Tuning a nanobody against an ascorbate-specific EIIA protein

A leucine on a loop of the ascorbate-specific PTS system EIIA component from Enterococcus offered a binder two kinds of handle: a greasy side chain to pack against and a backbone open to hydrogen bonds. This protein was the target, and the binder was a nanobody. All structures and binding outcomes here were estimated computationally, and none was measured.

Target sequence: MLKEQLIGQTMFVEAIDSWQEAIQMGARPLLEKGIIEESYVEAMIQNVLDNGNYIILLPKVAMPHARPEHGSNGIGMTFLHLKEPVMFPGEEPVEVLFTLSSDSPDGHLELIANLGELLSNEELYQKLFEVETEQALFDLIKE

Starting nanobody: EVQLVESGGGVVQPGGSLRLSCVASRILKFMLIAAWYRQTPGNQRDWLATITLGGRTNYADSVKGRFTVSRDNAKNTVYLQMNSLRPEDTALYYCRDEVLEYWGQGTLVTVSS

A model of the two together, with the target as the first chain:
Amino acid sequence: MLKEQLIGQTMFVEAIDSWQEAIQMGARPLLEKGIIEESYVEAMIQNVLDNGNYIILLPKVAMPHARPEHGSNGIGMTFLHLKEPVMFPGEEPVEVLFTLSSDSPDGHLELIANLGELLSNEELYQKLFEVETEQALFDLIKE
Amino acid sequence: EVQLVESGGGVVQPGGSLRLSCVASRILKFMLIAAWYRQTPGNQRDWLATITLGGRTNYADSVKGRFTVSRDNAKNTVYLQMNSLRPEDTALYYCRDEVLEYWGQGTLVTVSS
């Protein structure tokens, strides 16, 4: 489930200038496929400004997302790994971003559950920061 | 389907304490971002606190210092410890999965002398 949603939607970069740009880069594959609109990207950024860093799920791991009515046309997920952390508001370092889009609550339940299983496994969580290719990521989550 | 079941509500005197629990169905295993809200009749649901999978918390000013959100991931349970309760804390308290946007049915807290 995770792997199927991430194929061809993974990005591995050295560094990025700002957390806003990190959210924008993580959203790019979804924008290109029409899964989200530019308004959804704007909403994800605004959510951080309005609500703080609640999207930071674990140290260094964020899950940018917004409400479907702000511009989601379907289910999607991307993976962005930054070798050098980007600082979110409050001096919060982030190295991994899972950008999430959904057009309904029920459509992505299994995806969210599988992400939770991955992130709750301490060994797999730590290895996320070491992946440098899509295949390395998929080797980590193939089970 | 995701089911969220709140419990622990009841009647308590001002200055008292209650601990609310929210158990999520096994299908979800873990809530990535969980929150507590409360509602009085005729009003919108007010956000109180949020906790992420990793335990990062945030609080509304109205409850900061009196309420503490915590979680036990092994039990797929989120807690709200409410201390120094006041009559204005009387409300129906809801647990919410902020990512999936599912609500529980709520548990009633009444603070009265």
């Amino acid at each position: 489930m995770l792997k199927e949603q991430l194929i061809g939607q993974t990005m591995f970069v050295e560094a990025i200038d700002s957390w806003q740009e990190a959210i924008q880069m993580g959203a790019r594959p979804l924008l290109e496929k029409g899964i989200i609109e530019e308004s959804y990207v704007e909403a994800m950024i605004q959510n951080v400004l309005d609500n703080g860093n609640y999207i930071i799920l674990l140290p260094k791991v964020a899950m940018p997302h917004a409400r479907p009515e702000h511009g989601s046309n379907g289910i999607g997920m991307t993976f962005l790994h930054l070798k050098e952390p980007v600082m979110f508001p409050g001096e919060e370092p982030v190295e991994v971003l899972f950008t999430l889009s959904s057009d309904s609550p029920d459509g992505h339940l299994e995806l969210i559950a599988n992400l939770g299983e991955l992130l709750s496994n301490e060994e797999l969580y730590q290895k996320l920061f070491e992946v440098e290719t899509e295949q390395a990521l998929f080797d980590l989550i193939k089970e | 389907e995701v089911q969220l079941v709140e419990s622990g509500g009841g009647v308590v005197q001002p200055g008292g304490s209650l601990r609310l629990s929210c158990v999520a169905s096994r299908i979800l295993k873990f809530m990535l971002i969980a929150a507590w809200y409360r509602q009085t009749p005729g009003n919108q649901r007010d956000w109180l606190a949020t906790i992420t999978l990793g335990g990062r918390t945030n609080y509304a000013d109205s409850v900061k210092g009196r309420f503490t959100v915590s979680r036990d991931n092994a039990k797929n349970t989120v807690y709200l410890q409410m201390n120094s309760l006041r009559p204005e804390d009387t409300a129906l308290y809801y647990c919410r999965d902020e990512v999936l946007e599912y609500w529980g049915q709520g548990t009633l807290v009444t603070v009265s002398s």

Residues are numbered sequentially along each chain, not by an antibody scheme. The leucine was target L57, and the modelled site also took in nearby loops and a helical stretch from target H108 to S120. Every swap was made in the nanobody, and each mutant was built on the best design so far and compared with it.

Due to L32M, in CDR1, the predicted interaction was undermined. Leucine had nestled among target L57, M63 and I112. Methionine kept L57 but traded the other two for target L115 and G116. Both side chains are hydrophobic, so the difference probably lay in shape, with the branched leucine filling this spot better than a flexible, unbranched chain. The starting design was retained.

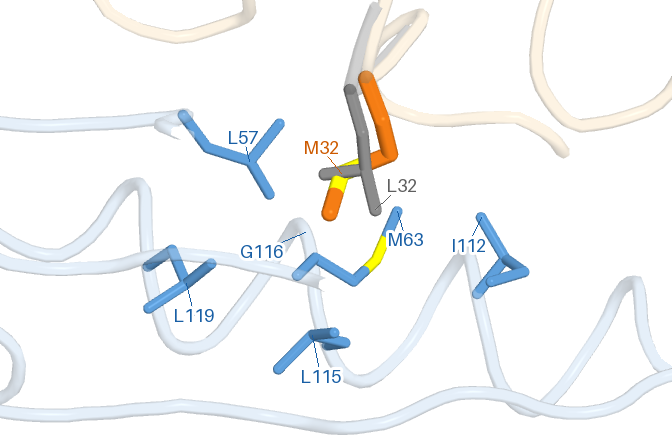
L32M near target L57, M63, I112, L115 and G116, with the old side chain in gray, the new one in orange and target residues in blue. These views use one predicted model apiece and draw its polar contacts as dashes; the text counts only contacts that most of the models share.

The mutant combining F30H in CDR1 with E101D in CDR3 was predicted to bind the target better. Histidine lay against target G116 and S120, as phenylalanine had, and added a hydrogen bond to S120. The shorter aspartate lost glutamate's salt bridge to target R67. A ring that can also hydrogen-bond may suit this partly polar stretch of helix, though neither swap was tested alone. Both were carried forward.

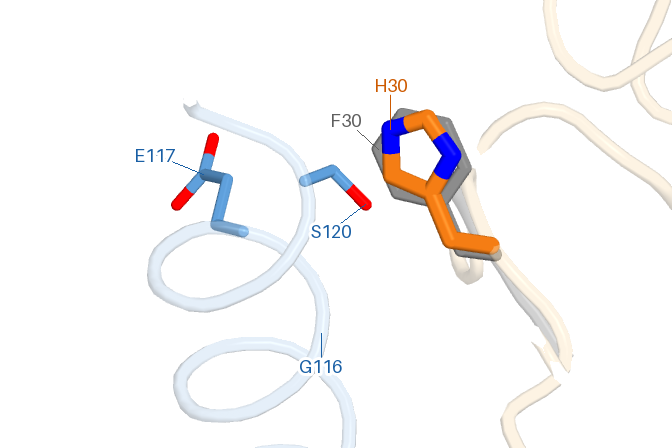
F30H beside target G116, E117 and S120.

If L53F in CDR2 and V99I in CDR3 were made together, binding would probably be compromised. Phenylalanine kept leucine's contact with target L58 but exchanged target L119 for S120. Isoleucine kept valine's contacts with target M63 and I112 and also reached H65. Losing a hydrophobic partner at 53 or crowding at 99 could have been responsible, and the pair was dropped.

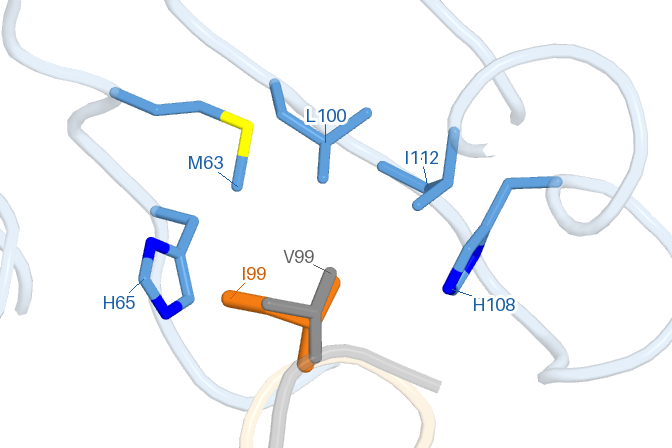
V99I among the target's M63, H65, L100, H108 and I112.

K29R in CDR1 gave a mutant likely on par with the best design so far. Lysine had only grazed target E117, whereas arginine formed a salt bridge with it. Meanwhile, nanobody L53 lost contact with target L58. Surface salt bridges compete with water and often add little, which may have applied here. The swap was not adopted.

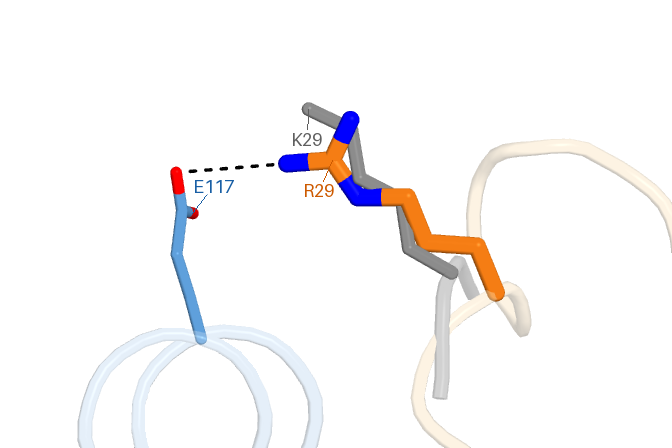
K29R next to target E117.

Grafting H30K and L32R onto the best design so far greatly loosened its predicted grip. No reliable bound arrangement emerged, so there were no new contacts to read. Arginine would have brought a charge into leucine's hydrophobic niche, a plausible cause, but the ring at 30 was removed at the same time. Both swaps were discarded.

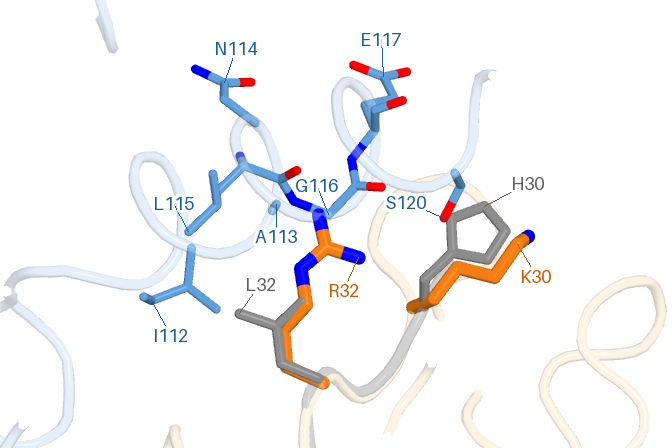
L32R and H30K, laid onto the earlier design's pose, along target I112 to E117 and S120.

Binding was evaluated for L100F in CDR3, which was predicted to hurt it. Phenylalanine kept leucine's contacts with target H108, L109 and I112 and added P105. Elsewhere, nanobody D101 and Y102 gained contacts, but nanobody H30, L53 and V99 stopped packing against target S120, L58 and I112, respectively. The larger ring seemed to shift the whole fit, so leucine stayed.

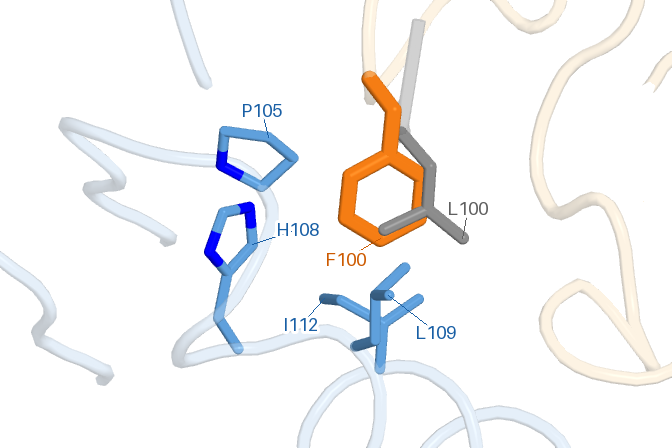
L100F against target P105, H108, L109 and I112.

With H30R in CDR1 and T52F in CDR2, the modelled interaction was undermined. Arginine still rested on target G116 and S120 but lacked histidine's hydrogen bond. Phenylalanine, having no hydroxyl, lost threonine's bond to the backbone of target L57 and packed on target Y54 instead of L57. Nanobody R56 also lost its salt bridge to target E92. New contacts from nanobody K29 and R56 apparently did not compensate, and neither swap was kept.

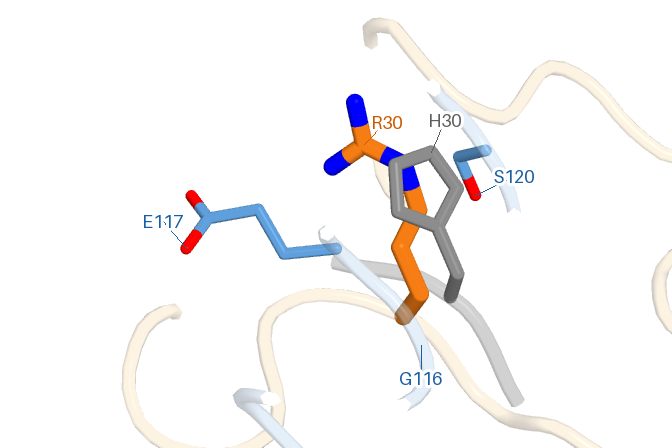
H30R beside target G116, E117 and S120.

The L32Y mutant was predicted to bind far worse. It could not be placed on the target with confidence. Tyrosine's rigid ring and polar tip were probably too much for the space leucine had occupied among target L57, M63 and I112. The swap was rejected.

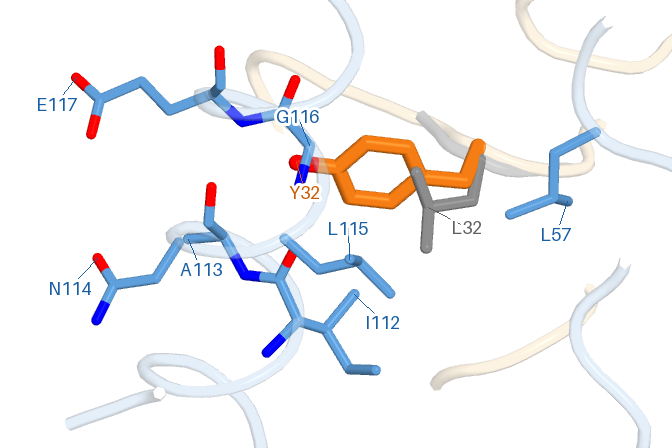
L32Y, laid onto the earlier design's pose, near target L57 and I112 to E117.

If L32V were made, binding would probably be compromised. Valine still touched target L57 and I112 but, being a carbon shorter, no longer reached M63. A smaller side chain apparently left the niche underfilled, and leucine was retained.

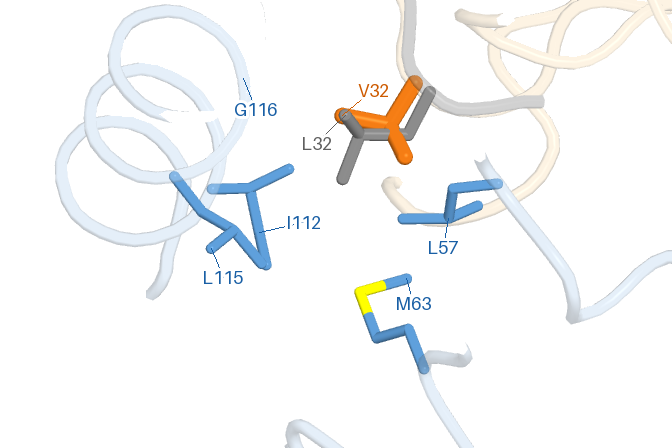
L32V with target L57, M63, I112, L115 and G116.

G54I with N58F, both in CDR2, made for a much poorer predicted binder than the best design so far. Glycine had formed a backbone-to-backbone hydrogen bond with target L57, while asparagine had only brushed target N51 and Y54. Neither replacement made a lasting contact. Nanobody T52 also lost its hold on target L57, and nanobody L53 left target L119. Glycine permits close approaches and backbone angles that isoleucine cannot, so its loss may have dislodged the loop, although N58F could have contributed. Both were dropped.

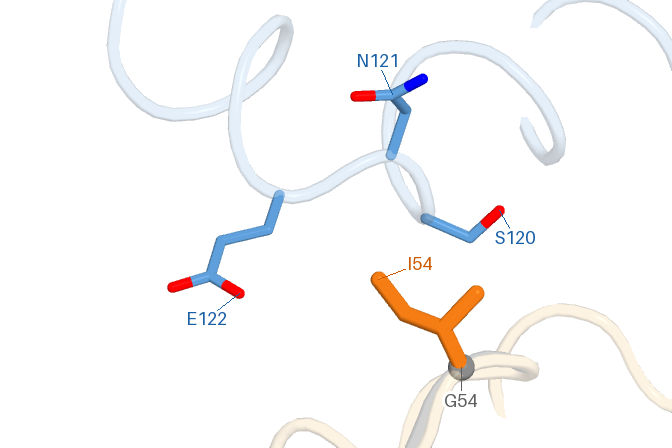
G54I, with the old binder laid onto the new pose, near target S120, N121 and E122.

Grafting L32I onto the best design so far loosened its modelled grip. Isoleucine kept target L57 and I112 and added L115 and G116, but missed M63, as methionine and valine had. Nanobody L53 also slipped off target L58, while nanobody Y102 gained target P105. Since isoleucine and leucine are isomers, the position of the branch seemed to matter. Leucine stayed.

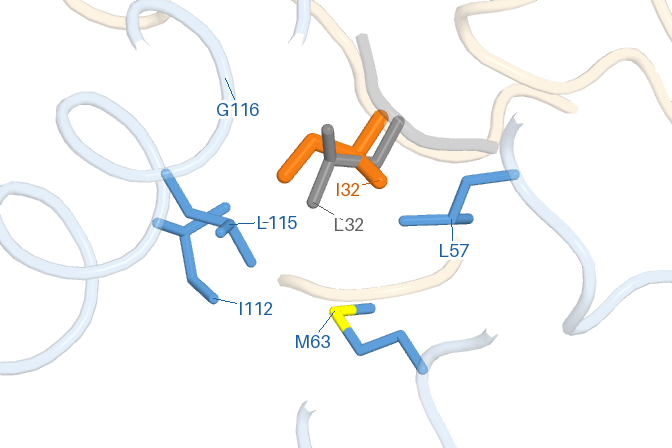
L32I among target L57, M63, I112, L115 and G116.

Binding was evaluated for L53M in CDR2, which was predicted to help it. Methionine kept leucine's contacts with target L58 and L119 and added L57 and S120. In CDR3, nanobody E98 also began to pack on target Y54 and hydrogen-bond to target H65. A long, flexible side chain probably suited this gap between loop and helix because, unlike the phenylalanine tried earlier, it could reach further without giving up L119. This became the best design so far.

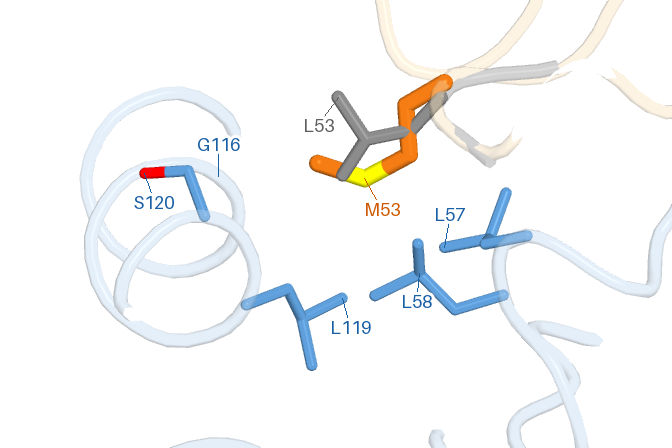
L53M between target L57 and L58 and target G116, L119 and S120.

Due to N58P in CDR2, the computed interaction was undermined. Asparagine had made only a glancing contact with target Y54, and proline made no steady one, so local contacts explained little. Further away, nanobody E98 lost target Y54 and H65, and nanobody L100 lost target I112. Proline restricts the backbone and may have altered how the binder sat. It was not kept.

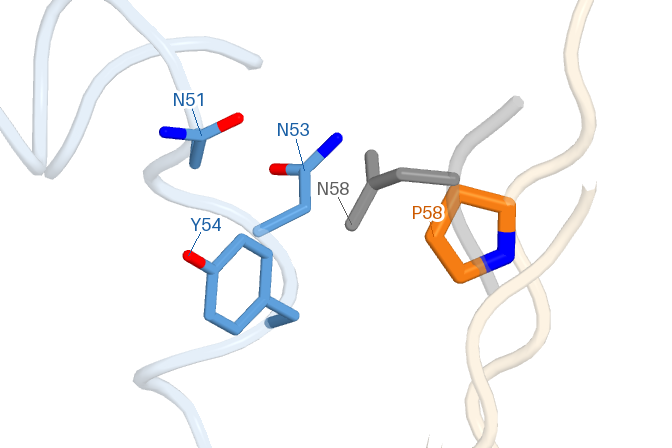
N58P near target N51, N53 and Y54.

The mutant carrying I27L and I33V in CDR1 and Y102H in CDR3 was predicted to bind far worse. Position 27 nearly let go of target L109, valine at 33 kept target Y54 but lost L57, and histidine lost tyrosine's contact with target D106. Nanobody T52 gained target Y54, but nanobody E98 lost Y54 and H65. Several modest losses may have added up, with no single swap to blame. All three were discarded.

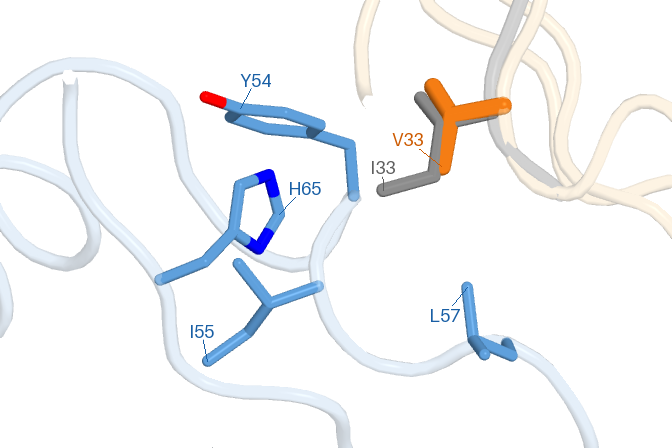
I33V beside target Y54, I55, L57 and H65.

If L28I and K29R in CDR1 were made along with R96Q in CDR3, binding would probably be improved. Position 28 lost a faint contact with target L109. Position 29 exchanged a salt bridge with target E117, which lysine had formed in this background, for packing on target A113, and nanobody E98 stopped packing on target Y54. Glutamine made no steady contact but removed a positive charge that had sat close to target R67. Relief of that repulsion was a reasonable explanation, since K29R alone had earlier made little difference, but R96Q was never isolated. All three were carried forward.

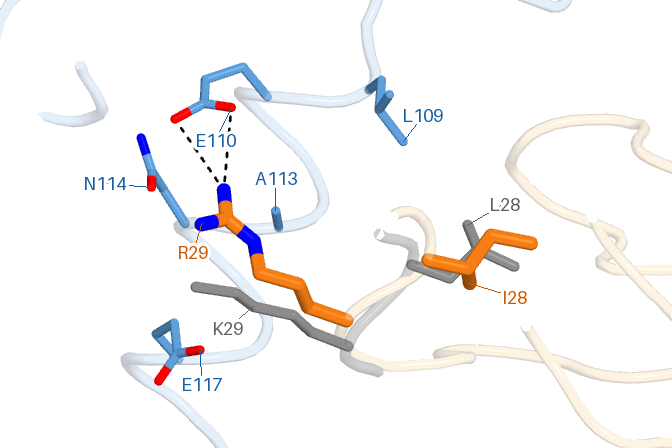
K29R and L28I along target L109, E110, A113, N114 and E117.

Y102W in CDR3 was likely on par with the best design so far. Tyrosine had only skimmed target D106 and L109, whereas tryptophan packed on target P105 and L109. The extra contact at this edge of the site brought no clear predicted benefit, and tyrosine stayed.

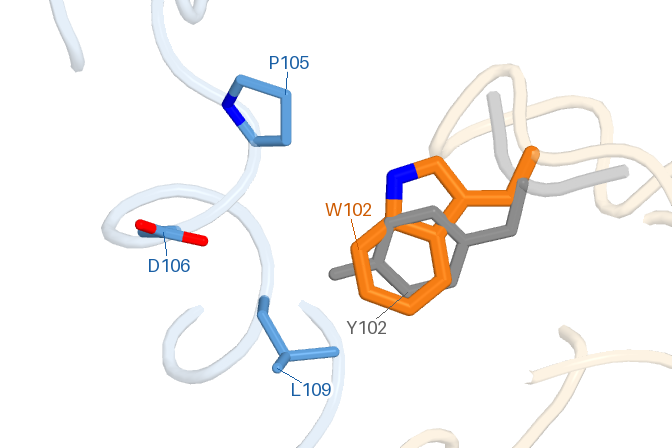
Y102W near target P105, D106 and L109.

Grafting L32N in CDR1 together with E98S and D101L in CDR3 onto the best design so far sharply loosened its predicted grip. The mutant had no dependable bound structure. It put a polar amide in the hydrophobic niche at 32, removed the glutamate that hydrogen-bonded to target H65, and removed an aspartate that by then formed a salt bridge with target R67. Any of these could have mattered, and none was kept.

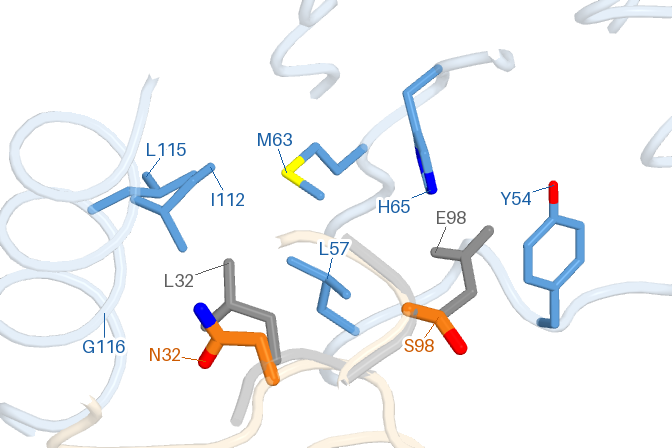
L32N and E98S, laid onto the earlier design's pose, near target Y54, L57, M63, H65 and I112.

The best design overall carried L28I, K29R, F30H, L53M, R96Q and E101D. It was predicted to bind far better than the starting nanobody, with a confidently modelled interface.

Final nanobody: EVQLVESGGGVVQPGGSLRLSCVASRIIRHMLIAAWYRQTPGNQRDWLATITMGGRTNYADSVKGRFTVSRDNAKNTVYLQMNSLRPEDTALYYCQDEVLDYWGQGTLVTVSS

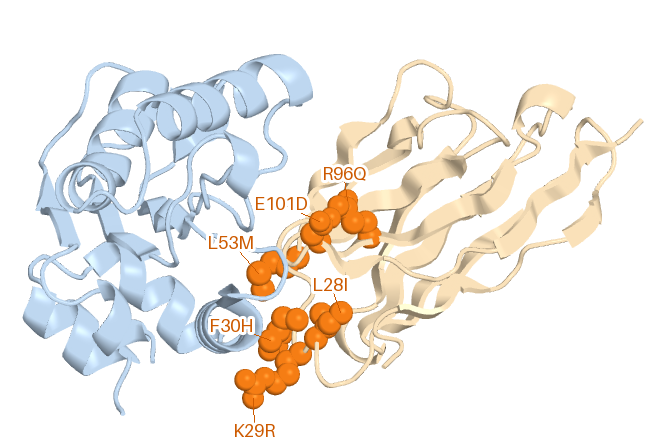
The final complex, with the target in pale blue, the binder in pale orange and side chains that differ from the start as orange spheres.

For this target, the predictions favored a hydrophobic core of precise shape. Leucine at binder position 32 spanned target L57, M63 and I112, and no replacement tried matched it. Around it, binder I33 covered target Y54 and L57, while binder I27, V99 and L100 lay against the helix at target L109 and I112. In CDR2, the predictions favored a small hydroxyl-bearing residue at 52 and glycine at 54, both bonded to the backbone of target L57, with a flexible methionine between them reaching target L58 and L119.

Around the core, the favored design had histidine at 30, which in the final model hydrogen-bonded to target E117, along with binder R56 facing target E92 and binder E98 facing target H65. Near target R67, it had an acidic residue at 101 and a neutral one at 96, though these preferences came from combined swaps. The predictions argued against polar, charged or differently shaped residues at 32, an aromatic ring at 100, proline at 58, and combinations that broke the backbone bonds to target L57. An extra contact at the rim, at 29 or 102, was not enough by itself to improve predicted binding.